The target is the head decoration protein of a Neisseriales bacterium.

Target sequence: MEVKMPNVFKDEYQNYDNLLTEATVKYTTGTETLQKGNKLKRGAVLGYISGTDKVTLVNKGATDTSKSVYCILATDIDATDKDMVVPVYYSGGFNTRNLTFGGNDTYKDHKLSARLVSIFFNSIPRG

Starting minibinder: SRRLERLLRREYELVEARRSGDSRYFKIPRDDGVTAYIAFQPDNVDIWIMPERGRLFARRFPPDLSDEEALAALREAFRIFDERRQ

This is the structural model for those sequences.
Amino acid sequence: MEVKMPNVFKDEYQNYDNLLTEATVKYTTGTETLQKGNKLKRGAVLGYISGTDKVTLVNKGATDTSKSVYCILATDIDATDKDMVVPVYYSGGFNTRNLTFGGNDTYKDHKLSARLVSIFFNSIPRG
Amino acid sequence: SRRLERLLRREYELVEARRSGDSRYFKIPRDDGVTAYIAFQPDNVDIWIMPERGRLFARRFPPDLSDEEALAALREAFRIFDERRQ
């Protein structure tokens, strides 16, 4: 039986961006389940929803554990209508210009919780 | 599927099969710290290769990949990823 490589794929992510900063520390990675209702870009900052085993865009106004940083989304994902499995970074250094947060939050609102889980926000002033 | 899981376990030493909601995926860690994922989402199939350092490699496919096509896509993704690292 001959199996051909699929000729059609929707996307190949060769993300050229400055999300990952220069660091000697390893970027630990994994997957999470992104809760439906989220359409997000690589660099979205995610919180964990206790009891559901899902993640969502972090928001300091949340009443659950998703108010605190858990991981960083590694690729663009459209989970508007359905939960989706997504690749994430659990640790490393990240350029604040490439991060996104829920509501009106900024990296300053989440810097402490991020550091506590080995996620470091790095501001690059030359720009 | 059970067939894809069996095919993966024949070829790769470590294969973790997981389910979440309407999605399922396989996690395939390598000895060099690179981990691949193949995720069967409701409307597409994603393949991710995530090194400990450097850029994520990702491809997204239509949802109708057969088990054999998915395995072939994973092999090709590994091949491309490894070539680009050299």
């Amino acid at each position: 039986m001959e199996v051909k490589m699929p000729n059609v794929f929707k996307d190949e992510y060769q993300n050229y961006d400055n999300l990952l900063t220069e660091a000697t520390v390893k970027y630990t990675t994994g997957t999470e389940t992104l809760q439906k209702g989220n359409k997000l870009k690589r660099g979205a900052v995610l919180g964990y929803i206790s009891g559901t085993d899902k993640v969502t865009l972090v928001n300091k106004g949340a009443t659950d554990t998703s108010k605190s940083v858990y991981c960083i989304l590694a690729t663009d994902i459209d989970a508007t209508d359905k939960d989706m499995v997504v690749p994430v970074y659990y640790s490393g250094g990240f350029n604040t210009r490439n991060l996104t947060f829920g509501g009106n939050d900024t990296y300053k609102d989440h810097k402490l919780s991020a550091r506590l889980v080995s996620i470091f926000f790095n501001s690059i002033p030359r720009g | 599927s059970r067939r894809l899981e069996r095919l993966l376990r024949r070829e790769y030493e470590l294969v973790e099969a997981r389910r979440s909601g309407d999605s399922r995926y396989f996690k395939i860690p390598r000895d060099d710290g690179v981990t691949a994922y193949i995720a069967f989402q409701p409307d597409n199939v994603d393949i991710w290769i995530m090194p400990e350092r450097g850029r994520l490699f990702a491809r997204r496919f239509p949802p109708d990949l057969s088990d054999e096509e998915a395995l072939a896509a994973l092999r090709e993704a590994f091949r491309i990823f490894d070539e680009r690292r050299q």

Nothing here was measured: the structures and all effects on binding are computed predictions.

Suppose the binder carries P42E/P51A/R59V. Its P42 rests on target K82, P51 grazes Y27 and T29, and R59 forms a salt bridge with target E12. Would it bind more poorly? No, it is predicted to do about as well, and the start remains the working design. E42 still meets K82, while V59 gives up the bridge, which may therefore be dispensable.

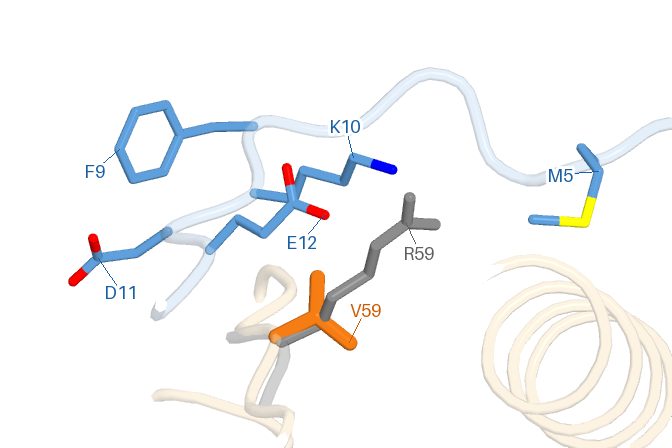
R59V near target K10, D11 and E12, with the old side chain gray, the new one orange and target residues blue. In every panel, a dashed line is a polar contact in that particular model; the text goes by what most predictions agree on, which may be fewer bonds.

Imagine only D43W, replacing a loop aspartate that pairs with target K82. How would affinity compare? The prediction is roughly unchanged. W43 lies against the lysine, and binder D22 picks up a salt bridge to it, perhaps compensating.

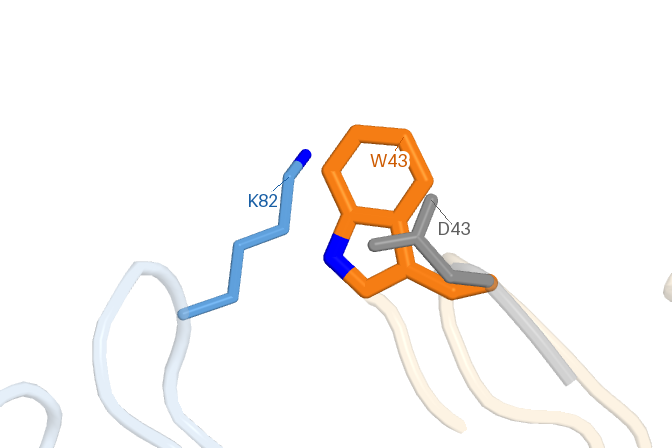
D43W beside target K82.

Binder R53 hydrogen-bonds to the backbone of target T24, and A72 skims target V3 and M5. What comes of R53F/A72L? Predicted binding improves, and this becomes the working design. F53 settles against target Y27 and L72 against V3. Added nonpolar contact is a plausible reason, though neither edit can be credited alone.

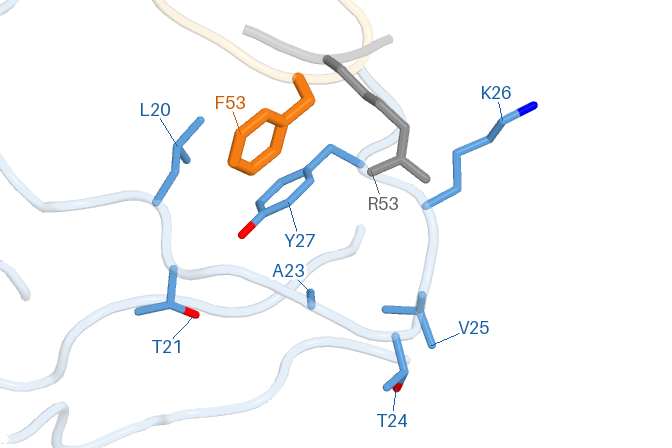
R53F along target A23 through Y27.

In the binder's second helix, E68 has no lasting partner and L72 touches target V3. Is E68I/L72V enhancing, reducing or neutral? Neutral in the model, so it is not kept. I68 takes over V3 while V72 meets target M5 and P6, apparently an even exchange.

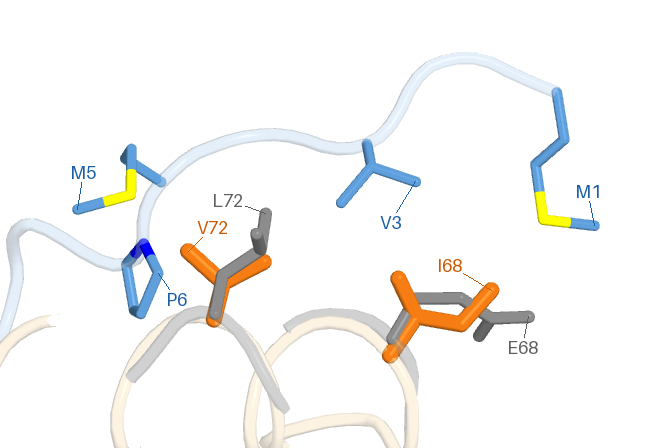
E68I/L72V near target V3, M5 and P6.

Binder E52 forms a salt bridge with target K26, and R55 lies along target Q14, N15 and Y16, hydrogen-bonding to the N15 backbone. Would E52M/R55I make binding worse or better? Worse, by prediction. M52 touches K26 without pairing charges, and I55 keeps only N15. The arginine's reach and hydrogen bond may be missed, but the edits are not separated.

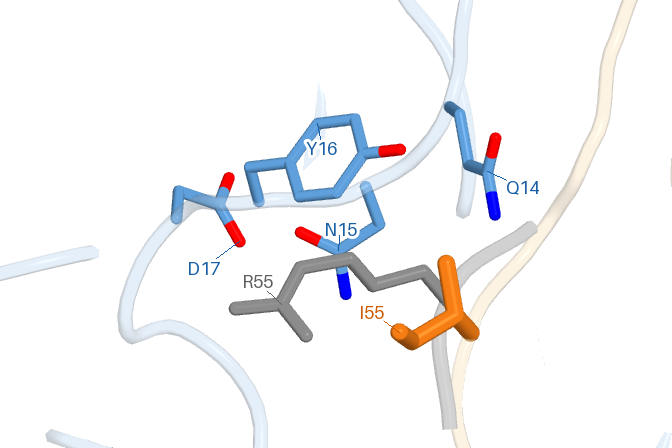
R55I beside target Q14, N15 and Y16.

Binder Y37 covers target G30 and T31 and hydrogen-bonds to T29, while R59 currently has no stable partner. Does Y37Q/R59H leave binding better or worse? The computed result is far worse. Q37 hydrogen-bonds to G30 and T31, and H59 stays unengaged. Since glycine leaves a flat patch well suited to a ring, losing the tyrosine is the likelier cause.

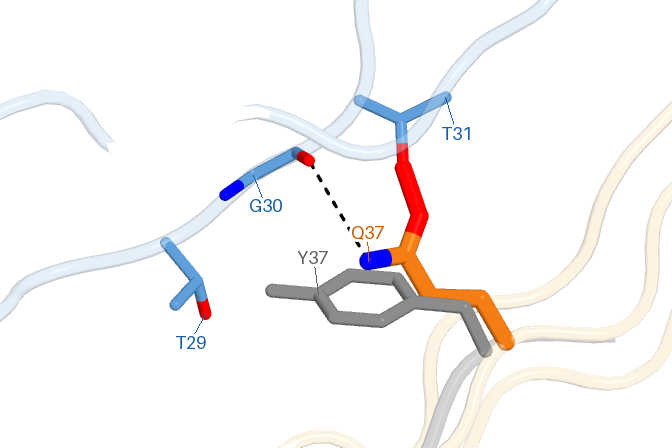
Y37Q over target T29, G30 and T31.

Suppose instead Y37N/M50Y, changing that same tyrosine and a methionine that lies across target T29, P87 and Y89. Is this a poorer binder? Yes, much poorer in the prediction. N37 scarcely reaches T31, and Y50 trades Y89 for a hydrogen bond to the target's V88 backbone. The missing ring at 37 is again suspect, although Y50 could contribute.

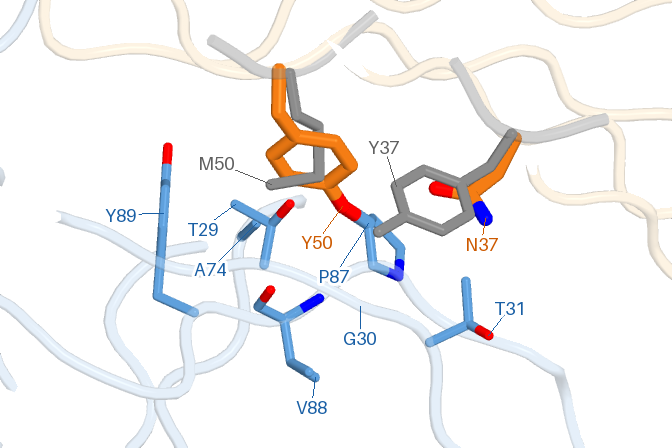
Y37N/M50Y near target T29, T31, P87, V88 and Y89.

Imagine the working design with just A39V, at a strand position facing target V85. How does affinity compare? It is predicted to fall. V39 still touches V85, but binder M50 loses target Y89. A branched side chain probably crowds a spot where alanine fits.

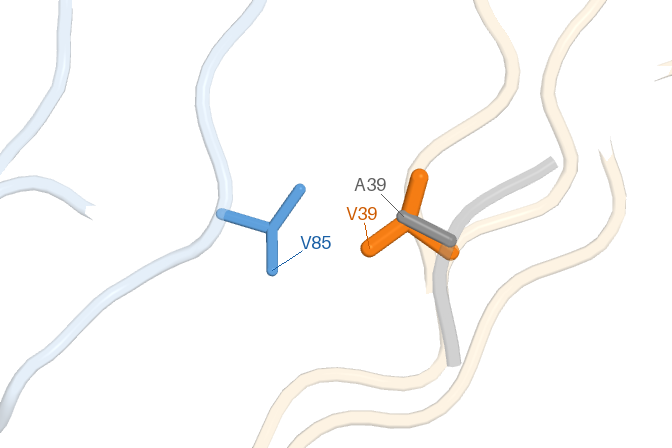
A39V against target V85.

Binder L56 sits against target A74, and A73 brushes target M5. What is the outcome of L56R/A73P? A large predicted reduction. The binder shifts, loosening its hold on target T33, M84 and V85, and neither new residue finds a firm partner. Arginine may suit the nonpolar site badly, and proline may disrupt the binder's helix.

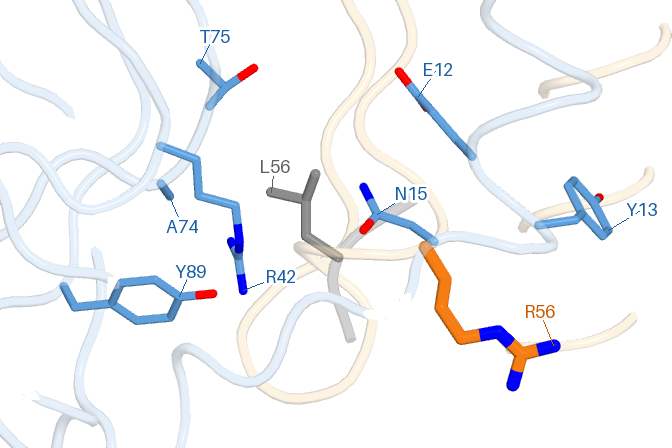
L56R near target E12, Y13 and A74.

Binder Q41 contacts target M84 and V85 and hydrogen-bonds to the V85 backbone, E52 pairs with target K26, and R60 makes only glancing contacts. How would you classify Q41A/E52Q/R60A? As strongly affinity-reducing, according to the model. A41 loses its partners and Q52 hardly reaches K26, though A60 makes backbone hydrogen bonds to target F9 and K10. Losing the amide at 41 seems the likeliest cause.

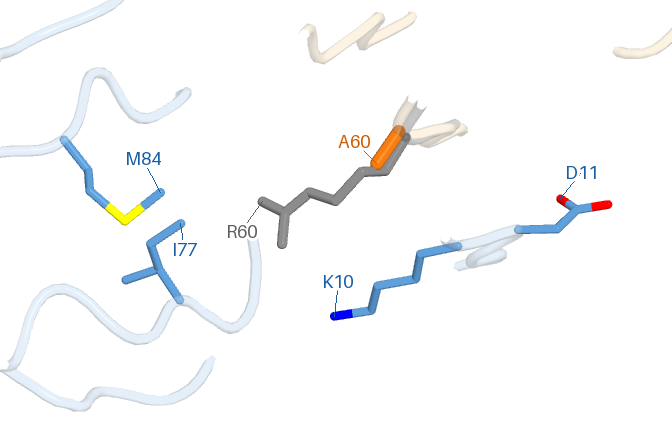
R60A near target K10, D11, I77 and M84.

Would Y37F/F57L/A58P help or hurt, given that binder Y37 hydrogen-bonds to target T29 while F57 and A58 lightly touch target Y13? It is predicted to hurt. The binder repositions, with L57 meeting target R42 and P58 meeting A74 and P87. F37 still covers T29 through T31 but lacks the hydroxyl, and proline has no backbone NH for strand pairing. Either could matter.

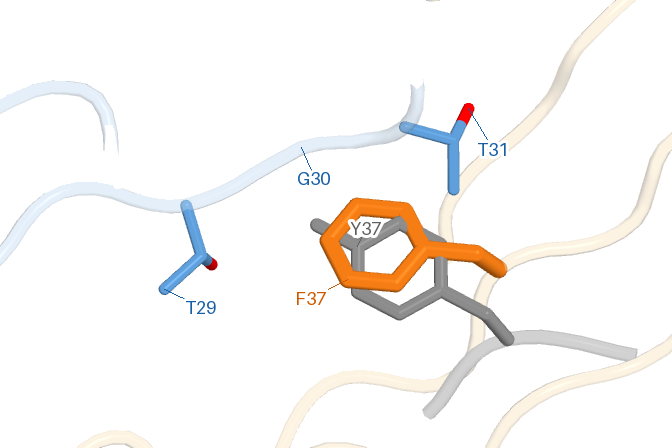
Y37F over target T29, G30 and T31.

Does L56M, replacing the leucine against target A74, leave binding better or worse? Better, the model predicts, and the edit joins the working design. M56 keeps A74, while binder F53 moves from target Y27 onto A23, T24 and V25. Flexible, unbranched methionine may let this loop seat more comfortably.

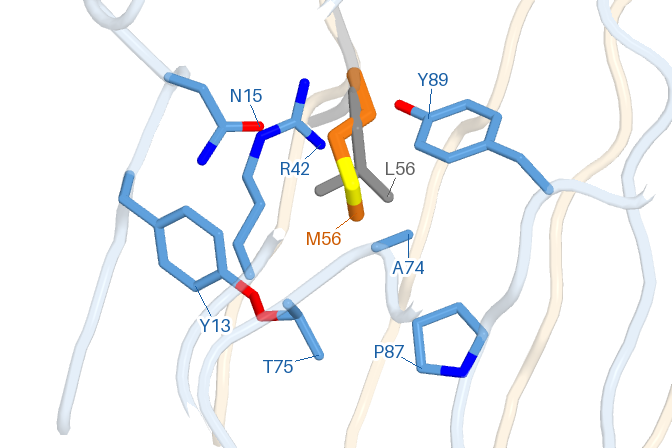
L56M near target A74, T75 and P87.

Suppose we add D22E/Q41N/N44Q. Binder D22 has no regular partner, Q41 holds target M84 and V85, and N44 just reaches M84. Does binding suffer? No, it is predicted to improve, and all three edits are carried forward. N41 preserves the hydrogen bond to the V85 backbone, Q44 rests on M84, and E22 stays free. Better coverage of M84 may help, but no edit is isolated.

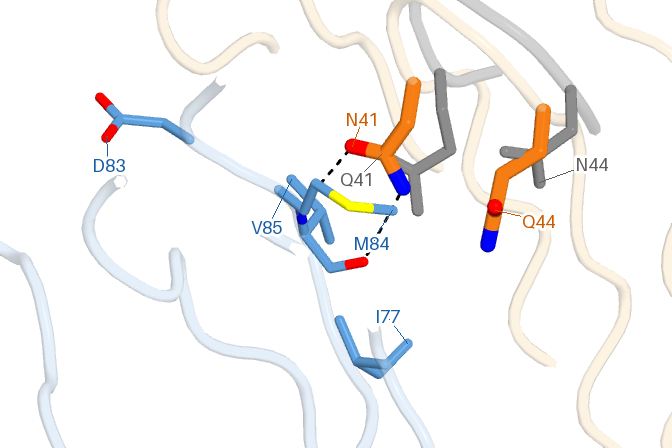
Q41N/N44Q beside target M84 and V85.

Imagine F53Y alone, where the binder's ring spans target A23 through K26. Is affinity higher or lower? Predicted affinity is comparable, so F53 stays. Tyrosine covers the same residues, and its hydroxyl seems to add nothing.

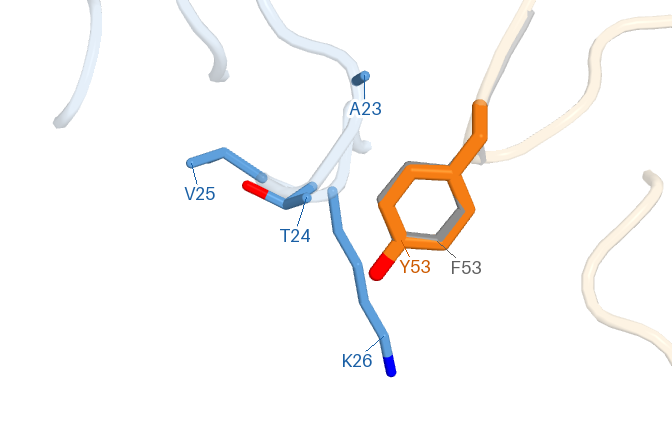
F53Y along target A23 through K26.

Binder E52 now touches target K26 and pairs backbones with Y27, while R59 contacts target F9 and bridges to E12. What does E52Q/R59L do? No meaningful shift is predicted. Q52 keeps both contacts, and L59 only skims F9. Neither charge appears essential.

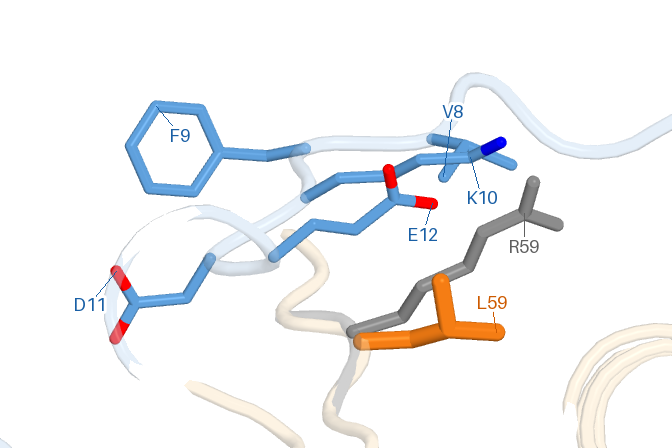
R59L near target F9 and E12.

F53S/R59K/R60A changes the binder's ring on target A23 through K26, its bridge to E12, and an arginine that hydrogen-bonds to the backbones of target K10, D11 and D76. Where would you class it? As neutral, by computation. S53 is nearly out of contact, K59 meets target V8, and A60 pairs backbones with F9 and K10. That pairing needs no particular side chain, but the contacts do not explain why losing the ring is tolerated.

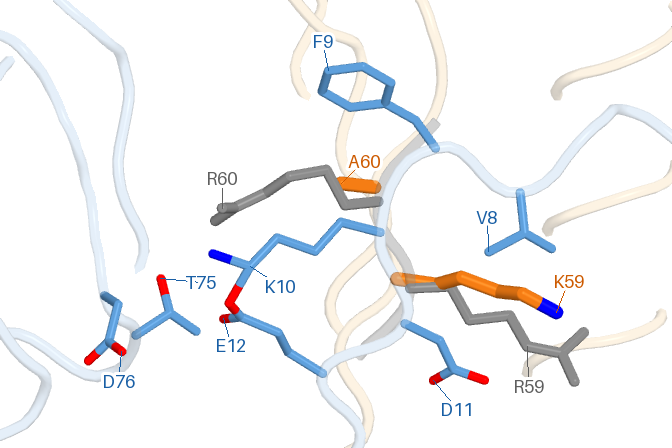
R59K/R60A near target V8 through E12.

Binder E52 lies along target K26 and Y27, and F61 rests on target F9. Would E52D/F61Q be better or worse? Worse is the prediction. D52 keeps K26 but loses the backbone bond to Y27, and Q61 merely grazes target P6. The shorter acid, the lost aromatic contact or both could be responsible.

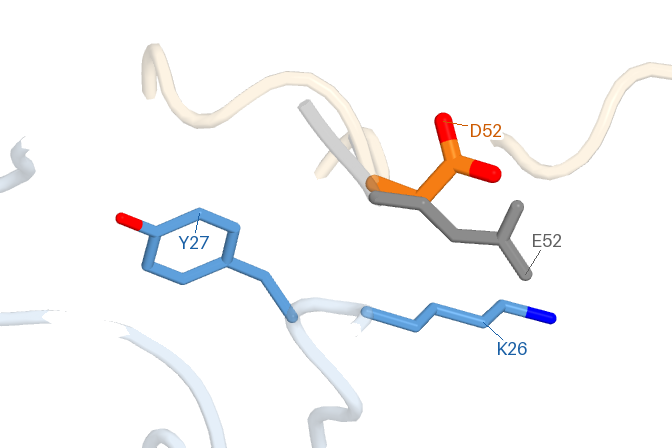
E52D beside target K26 and Y27.

Does R59Q/R60H strengthen or weaken binding, with binder R59 bridging to target E12 and R60 bonded to the target backbone at K10, D11 and D76? Neither, as modelled, so the working design stands. Q59 makes only faint contacts, while H60 pairs backbones with target F9 and K10. The main chain again seems to matter more than the arginines.

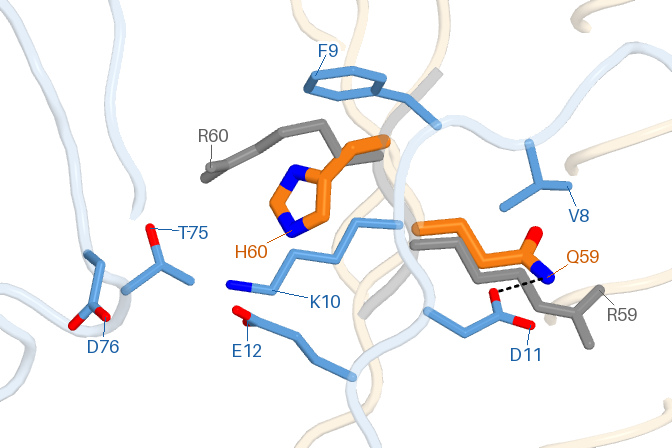
R59Q/R60H near target V8 through E12.

The best design overall carries D22E/Q41N/N44Q/R53F/L56M/A72L and is predicted to bind far better than the start.

Final sequence: SRRLERLLRREYELVEARRSGESRYFKIPRDDGVTAYIAFNPDQVDIWIMPEFGRMFARRFPPDLSDEEALLALREAFRIFDERRQ

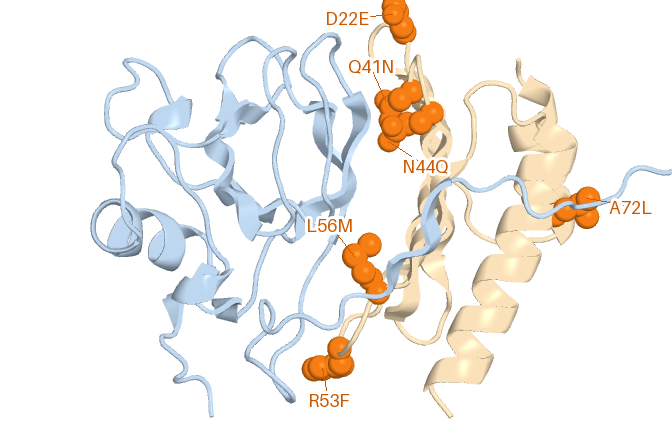
The final complex, with the target pale blue, the binder pale orange and side chains that differ from the start as orange spheres.

What does this target want? The predictions favor a binder sheet laid across its T29 through T31 and M84 through Y89. That means tyrosine at binder position 37, a small alanine at 39, and an amide at 41 that can reach the V85 backbone, with Q44, W48 and M50 packing nearby. They also favor methionine over leucine at 56, against target A74 and T75. Binder R55 along target Q14 through Y16, F61 on F9 and L72 on M5 look worth keeping, though they were only changed alongside other residues.

Binder positions 58 and 60 pair backbones with the target's K10 through Y13 strand, and the side chains at 43, 53, 59 and 60 appear tolerant of change. The predictions argue against extra bulk at 39 and, less certainly because the edits came in groups, against replacing Y37, trimming 41 to alanine, putting arginine at 56, or placing proline in the pairing strand or second helix.